# Varying a nanobody against a Pseudomonas nucleotidyltransferase domain protein

The target is a polymerase beta nucleotidyltransferase domain-containing protein from Pseudomonas.

Target sequence: MNIETMAAAVAKWASSEPLIRKAYLFGSRVRGAHKPDSDLDVAVEIFTLQGDSSPFTTWTCEAQRLKASIAGVVPVIIDLDWYGGEVETPRIHQALEQSSVVVYNVENSTSTIPTN

Starting nanobody, numbered sequentially rather than by an antibody scheme: QVQLVESGGGLVQAGGSLRLSCAASGFTVSETLMGWYRQAPGKQRELVAAITASGRTGYADFVEGRFTISRGNAKNTVYLQMNSLSVEDTAVYYCATRNERSPIHTFDYWGQGTQVTVSS

Co-folded model of the target and the binder:
């Protein structure tokens, strides 16, 4: 499965999950430095559920459900991470700045296919 | 000052139960996010369970309904009831919370940990 097909699958998943504001692919598959069985690195920005104090609180209680729901949408292991910005998630921020593609953004109401 | 003190760990036979406690001081447990994490030798620290101020809970998939997070607000304490334990549950268990004064919203206060050892 190529990166474009993986991007479409992740975008479809994200559109079915009300919690997802934005989704990215990143890491070795985006850089082209991956092996055929490398994990697919996915980062998400999420909404804060009503009653939660921050997106971090929401992620803490929803992460395992989200990881389960994205599992198997592509034929490789998906490494799903929360992206909370440079301050909250500095390692993810750095990785996204190095090489990433936005594959879903709820504000556009449509999936985007990665372009350079 | 924020302090978290875990207790209730020990040696238990497979299939057995333990109840971990996390006594908190310097803040009110019912007003913040509380979590239980564990770390086995050579592995990364991983979330076990969390409870929000409103009482909503989340669990790691490996918990498989065996553990329950709860809190005793009168004692300002968070609990982890652990049932049907197996050797894979052997780890140091940590209680965690957020620094409410920090601009960072992730966990930044941790207890010292309590050892849980499950024998076959």

All structures and outcomes here are computed, not measured, with each change judged by how a structure prediction model scores the interface.

## Design 1: L33I

L33, in the binder's CDR1, packs against F56, T57 and T60 on a target helix. With isoleucine in its place, predicted affinity is lower, and the starting design is retained. The model finds no reliable pose, so the new contacts are unknown. The two side chains are equal in size, which suggests that shape matters: isoleucine branches closer to the backbone and may fit the helix less well.

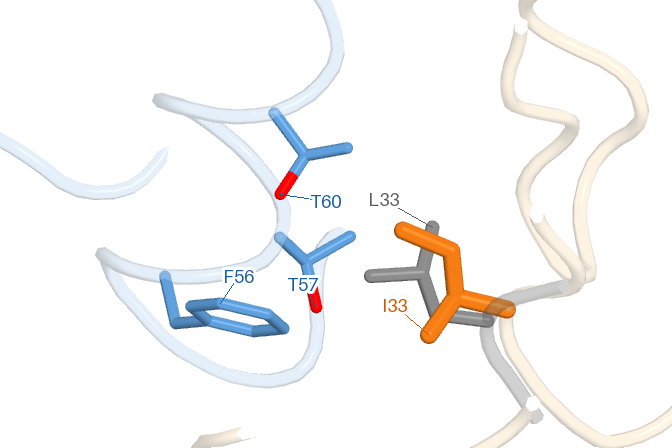
L33I beside target F56, T57 and T60, with the old side chain in gray, the new one in orange and target residues in blue. In every panel, a dashed line is a polar contact in that particular model; only those that persist from model to model count as bonds in the text.

## Design 2: T52S and T106R

This design changes the binder's T52 in CDR2, which rests on target T57, and T106 in CDR3, which grazes target F56. The pair brings a predicted gain and becomes the best design so far.

S52 lightly touches target D52, T57 and C61, R106 still only grazes F56, and binder L47 loses its packing against target T60. These contacts do not explain the gain, and neither substitution can be credited alone from this comparison.

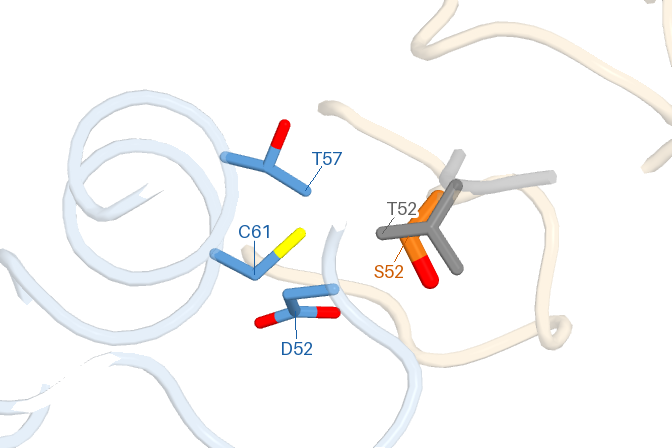
T52S with target D52, T57 and C61.

## Design 3: R98P

Proline replaces R98, a binder CDR3 residue lying against target F56. The substitution is predicted to improve binding and is carried forward with T52S and T106R. P98 packs against the same aromatic ring, so the benefit may come from proline restricting the loop's backbone while still offering a nonpolar surface.

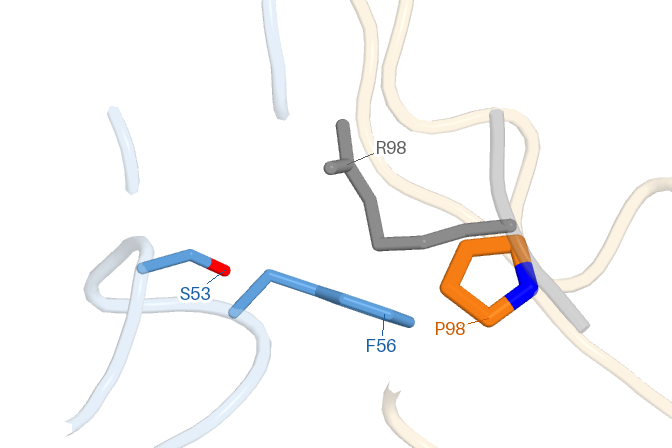
R98P near target S53 and F56.

## Design 4: R56M and G58L

Both substitutions fall in the binder's CDR2, where R56 forms salt bridges with target D52 and E62, and G58 brushes target C61. Predicted affinity is far lower than for the best design so far, and the pair is dropped. The complex cannot be modelled with confidence. Methionine has no charge to pair with the acids, and leucine adds bulk where there was no side chain, so either could be responsible.

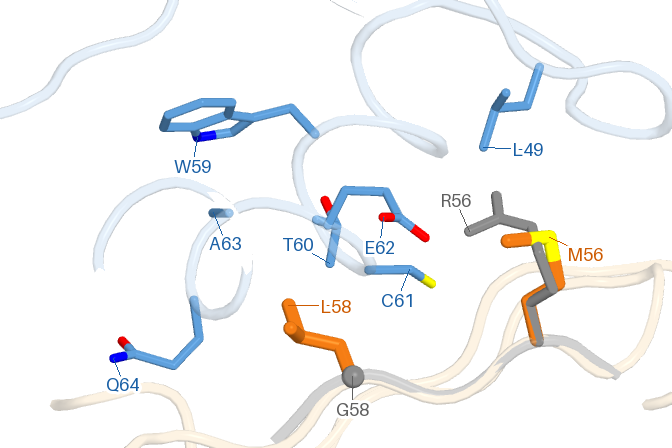
R56M and G58L laid onto the earlier design's pose, with target residues including L49, C61 and E62.

## Design 5: T32R

The binder's T32, in CDR1, has no consistent contact with the target. Changing it to arginine leaves predicted affinity about the same, and threonine stays. R32 finds no steady partner either, which probably explains the indifference. Binder P98 loses its packing against target F56, at no evident cost.

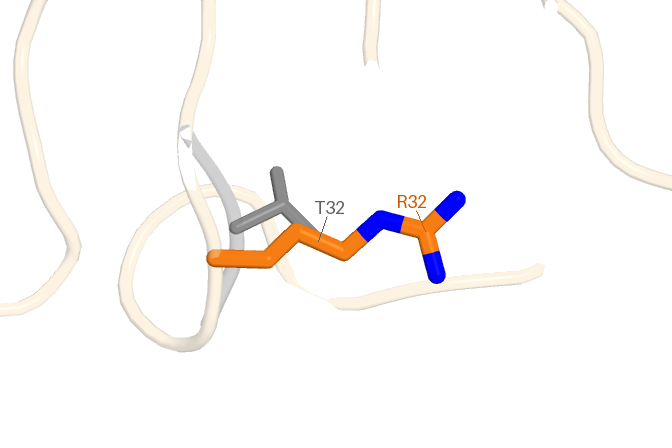
T32R, with no target residue close enough to be drawn.

## Design 6: A50F and R56Y

Two aromatic side chains enter the binder's CDR2, replacing A50, which lightly touches target T60 and C61, and R56, the partner of target D52 and E62. The result is a large predicted loss, and neither is kept. No dependable pose emerges. Tyrosine cannot reproduce the salt bridges, and phenylalanine may crowd the target helix, but this design cannot separate the two effects.

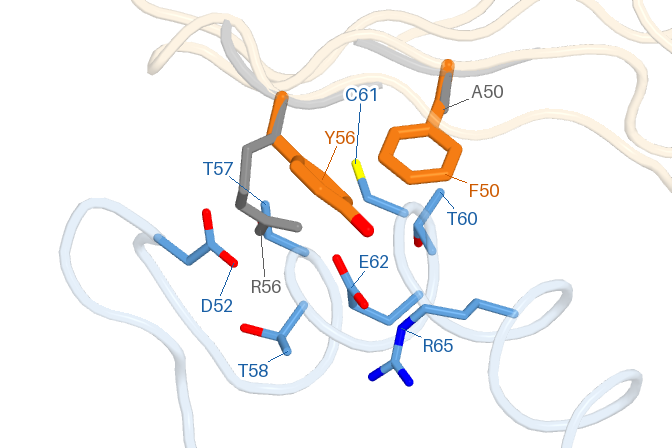
A50F and R56Y laid onto the earlier design's pose, with target residues including D52, T60, C61 and E62.

## Design 7: R56G

Here the only change is to binder R56, removing the side chain that bridges target D52 and E62. By the score, this design is far inferior to the best design so far.

G56 makes only marginal contact with target C61. The binder's S54 picks up a hydrogen bond to target D52, while its P98 comes away from target F56. A neutral hydrogen bond appears to be a poor substitute for arginine's charge pairing on this acidic patch.

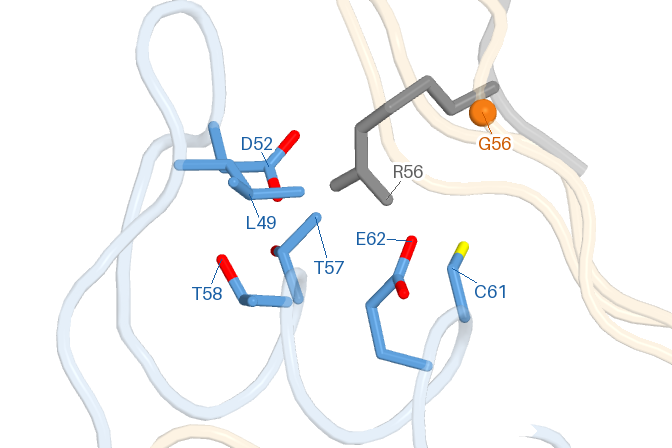
R56G among target residues including D52, C61 and E62.

## Design 8: I104P

I104, in the binder's CDR3, packs against V87 in a target loop. With proline there, predicted affinity is higher, and I104P joins T52S, R98P and T106R in the best design so far.

P104 keeps the contact with V87. In addition, binder P103 now rests against target E88, and binder R56 against target L49. Consecutive prolines limit backbone freedom and may hold CDR3 in a shape that matches the target loop.

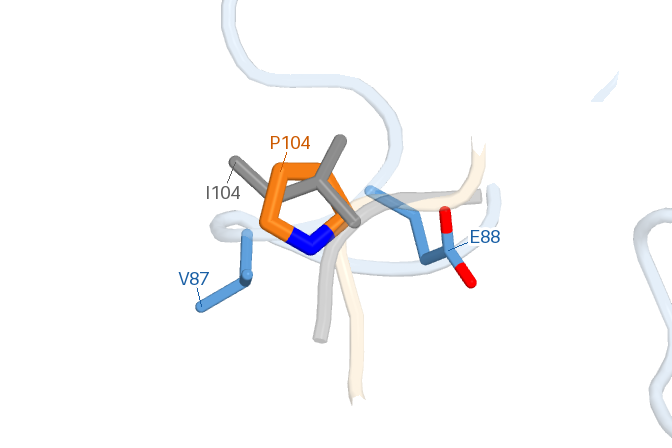
I104P with target V87 and E88.

## Design 9: P104L

Leucine now replaces the binder's P104, which sits against target V87. This is predicted to impair binding, so proline remains. L104 still reaches V87, and binder H105 gains packing against target S54, but the contact between binder P103 and target E88 is lost. Isoleucine, leucine and proline all meet V87, so proline's advantage probably lies in how it shapes the loop.

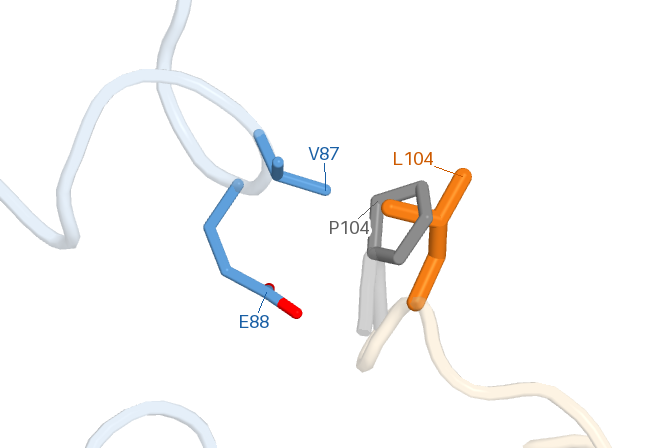
P104L beside target V87 and E88.

## Design 10: R56K and Y59D

In the binder's CDR2, lysine replaces R56, which lies along target L49 and pairs with D52 and E62, and aspartate replaces Y59, which grazes target Q64. A large predicted loss follows, and both substitutions are discarded.

The binder shifts on the target, leaving K56 in faint contact with target T60 and C61, and D59 with target F56. Lysine keeps the charge but may be unable to span two acids as arginine's broad guanidinium group does. The aspartate, a negative charge added near an acidic surface, could also contribute.

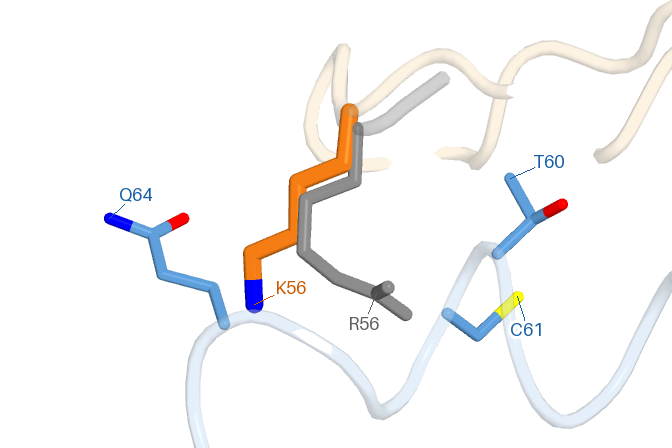
R56K with target T60, C61 and Q64, the old binder laid onto the new pose.

## Design 11: R56Y and R106Y

Two binder arginines become tyrosines: R56, which contacts target L49, D52 and E62, and R106, which in the best design so far donates a hydrogen bond to the backbone of target E88. Predicted affinity is much lower, and both arginines stay. The model cannot place this variant with confidence. Losing the salt bridges is a likely cause, though the change at 106 may add to it.

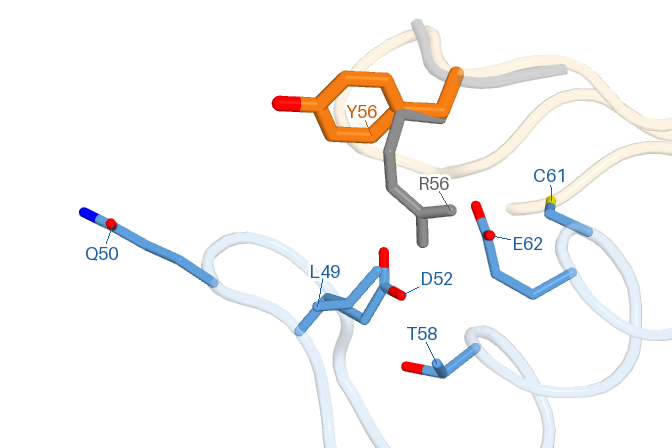
R56Y laid onto the earlier design's pose, near target residues including L49, D52 and E62.

## Design 12: R56M

Methionine is now tried alone in place of binder R56, with its packing against target L49 and its salt bridges to D52 and E62. The substitution is predicted to impair binding severely and is rejected. There is no trustworthy pose to inspect, but R56M evidently causes a large loss without G58L. A long, flexible side chain seems insufficient without arginine's charged tip.

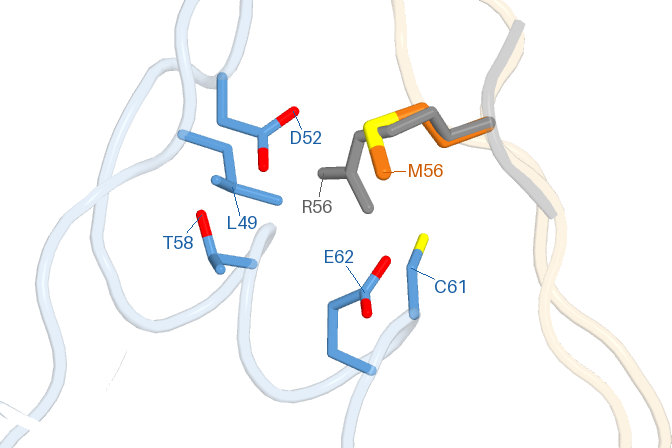
R56M laid onto the earlier design's pose, with target L49, D52, T58, C61 and E62.

## Design 13: E100Q and P104N

This design puts two amides into the binder's CDR3, at E100, which just reaches target S53, and P104, which packs against target V87. It is far inferior by the score, leaving the best design so far unchanged.

Q100 has no stable contact, and N104 only skims target E88. Binder P98 and P103 also lose their packing against target F56 and E88, respectively. Asparagine lacks proline's rigidity and nonpolar surface, which could loosen the loop, although a share for E100Q cannot be excluded.

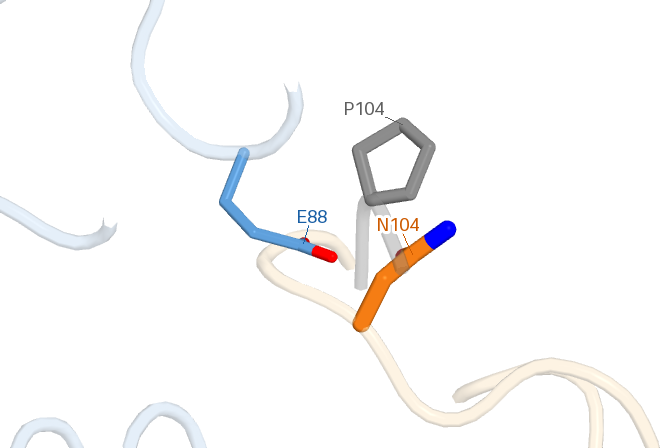
P104N with target E88, the old binder laid onto the new pose.

## Design 14: L33H

Histidine takes the place of binder L33, the CDR1 residue covering target F56, T57 and T60. The predicted loss is large, and leucine is kept.

H33 packs against T57 and forms a hydrogen bond with T60, but no longer packs against F56. Binder L47 and A50 settle onto target T60, and binder R56 trades packing on target L49 for C61. Binder D61 and P98 lose their hold on target Q64 and F56, respectively. The new contacts apparently cannot make up for leucine's nonpolar fit.

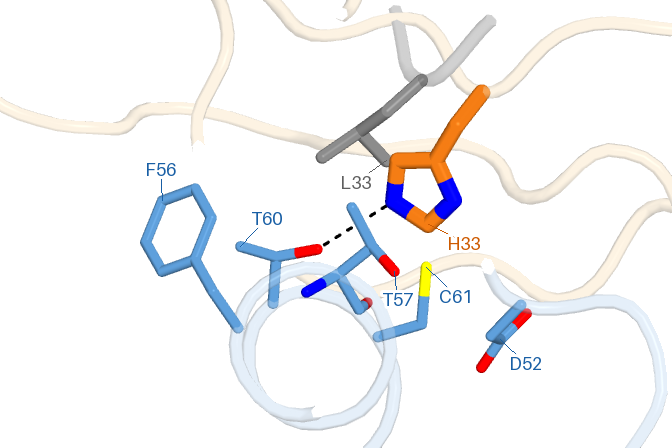
L33H among target residues including F56, T57 and T60.

## Design 15: H105P

H105, in the binder's CDR3, packs against target F56 and E88 and makes hydrogen bonds to E88 through both backbone and side chain. Proline here gives lower predicted affinity and is not adopted.

P105 packs against target F56, W82 and E88 without those hydrogen bonds, and binder P103 and P104 lose their packing on the target loop. Proline has no backbone NH to donate, and a third proline in a row may also distort CDR3.

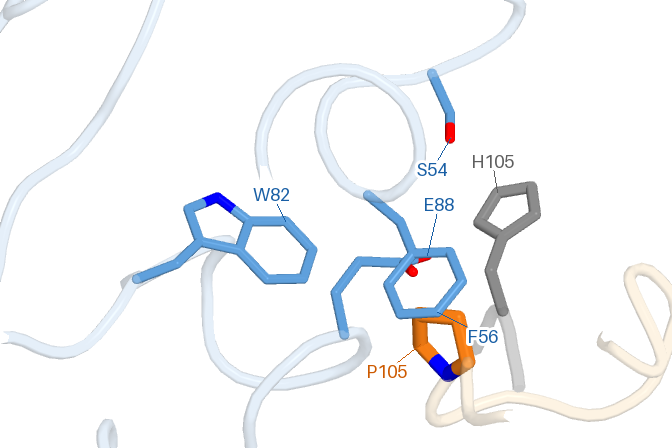
H105P with target S54, F56, W82 and E88.

## Design 16: P103L

The binder's P103, in CDR3, rests against target E88. A leucine there is about level by the score with the best design so far, so proline stays. L103 now meets target V87, while binder P104 moves from V87 to E88, and binder D61 loses its packing against target Q64. The two CDR3 residues effectively swap partners, which may be why so little changes.

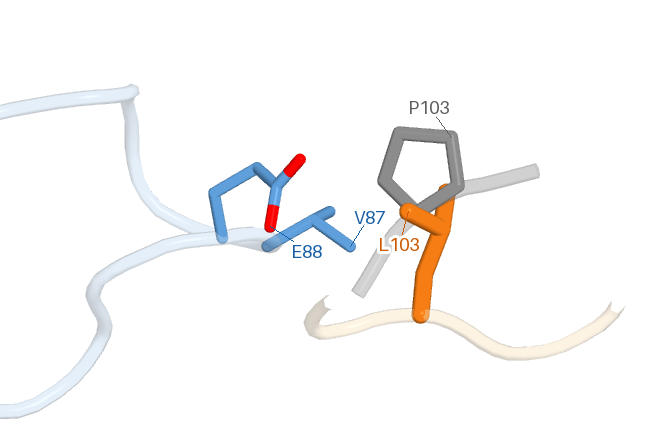
P103L near target V87 and E88.

## Design 17: L33Y and R56G

Tyrosine replaces binder L33, which faces target F56, T57 and T60, while glycine replaces binder R56, which engages target L49, D52 and E62. Predicted affinity is far lower, and the pair is set aside. The pose is too uncertain to read. R56G already caused a large loss alone in an earlier background, so this design says little about tyrosine at 33.

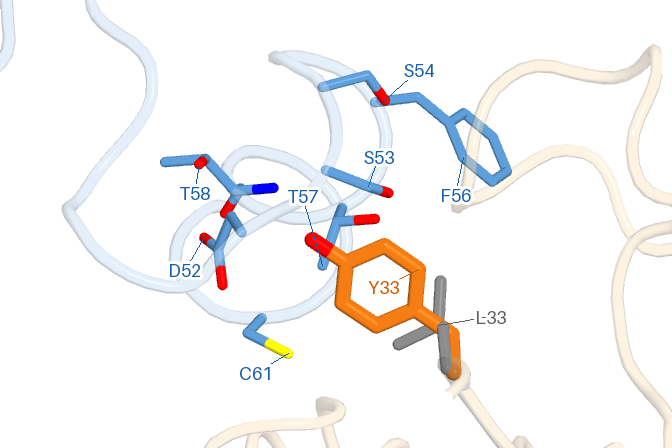
L33Y laid onto the earlier design's pose, with target residues including D52, F56 and T57.

## Design 18: R106L

Binder R106, the CDR3 residue hydrogen bonded to the backbone of target E88, becomes leucine. The outcome is a predicted loss, and arginine is retained. L106 only brushes target F56, and its side chain cannot donate a hydrogen bond. A long polar side chain seems useful here, although that does not establish which substitution helped in design 2, where this bond was not seen.

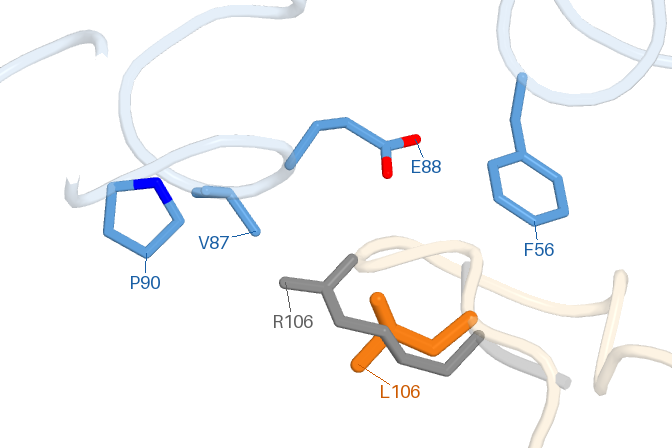
R106L with target F56, V87, E88 and P90.

## Design 19: H105I

Isoleucine replaces binder H105, which lies against target F56 and E88 and makes hydrogen bonds to the latter. Predicted affinity is essentially unchanged, and histidine stays.

I105 keeps the packing and the backbone hydrogen bond, losing the side-chain bond. Binder P104 takes over from P103 in packing against target E88. Set beside H105P, this suggests that the backbone bond and loop shape matter more than histidine's ring.

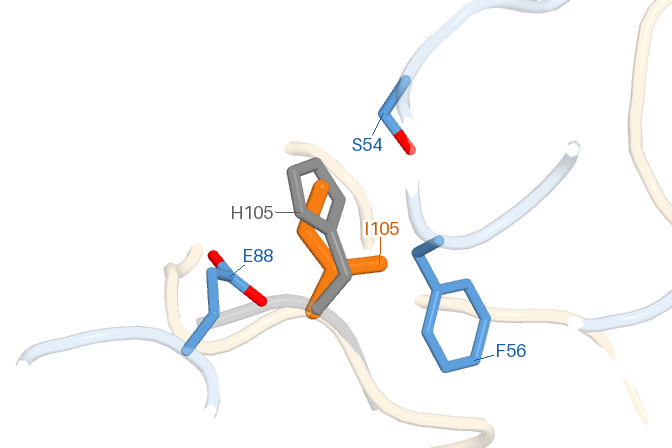
H105I beside target S54, F56 and E88.

## The final design: T52S, R98P, I104P and T106R

The best design overall is design 8. It is far superior to the starting nanobody by the score, and its interface is predicted with confidence.

Final sequence: QVQLVESGGGLVQAGGSLRLSCAASGFTVSETLMGWYRQAPGKQRELVAAISASGRTGYADFVEGRFTISRGNAKNTVYLQMNSLSVEDTAVYYCATPNERSPPHRFDYWGQGTQVTVSS

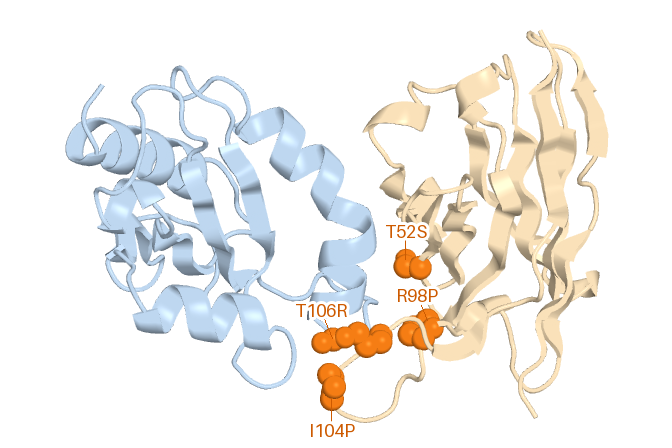
The whole final complex, with the target in pale blue, the binder in pale orange and the side chains that differ from the start as orange spheres.

## What this target wants from a binder

The predictions most strongly favor arginine at binder position 56, pairing with target D52 and E62 and lying along L49. Every design that replaces it shows a large predicted loss, including those with glycine or methionine as the only change.

On the target helix, they favor nonpolar packing: binder L33 against F56, T57 and T60, supported by binder P98 on F56 and binder F107 on F56 and T60. Leucine is preferred at 33 over both isoleucine and histidine. F107 and the binder's framework residue D61, which meets target Q64, are never varied, so their importance is untested.

At the target loop holding V87 and E88, the predictions favor proline at binder position 104, a residue at 105 that keeps the backbone hydrogen bond to E88, and arginine over leucine at 106. Serine at 52 is carried along, though never tested alone. Arginine at 32, leucine at 103 and isoleucine at 105 are tolerated without predicted gain. The changes to avoid are those that remove R56, alter the fit at 33, give up proline at 104 or introduce it at 105.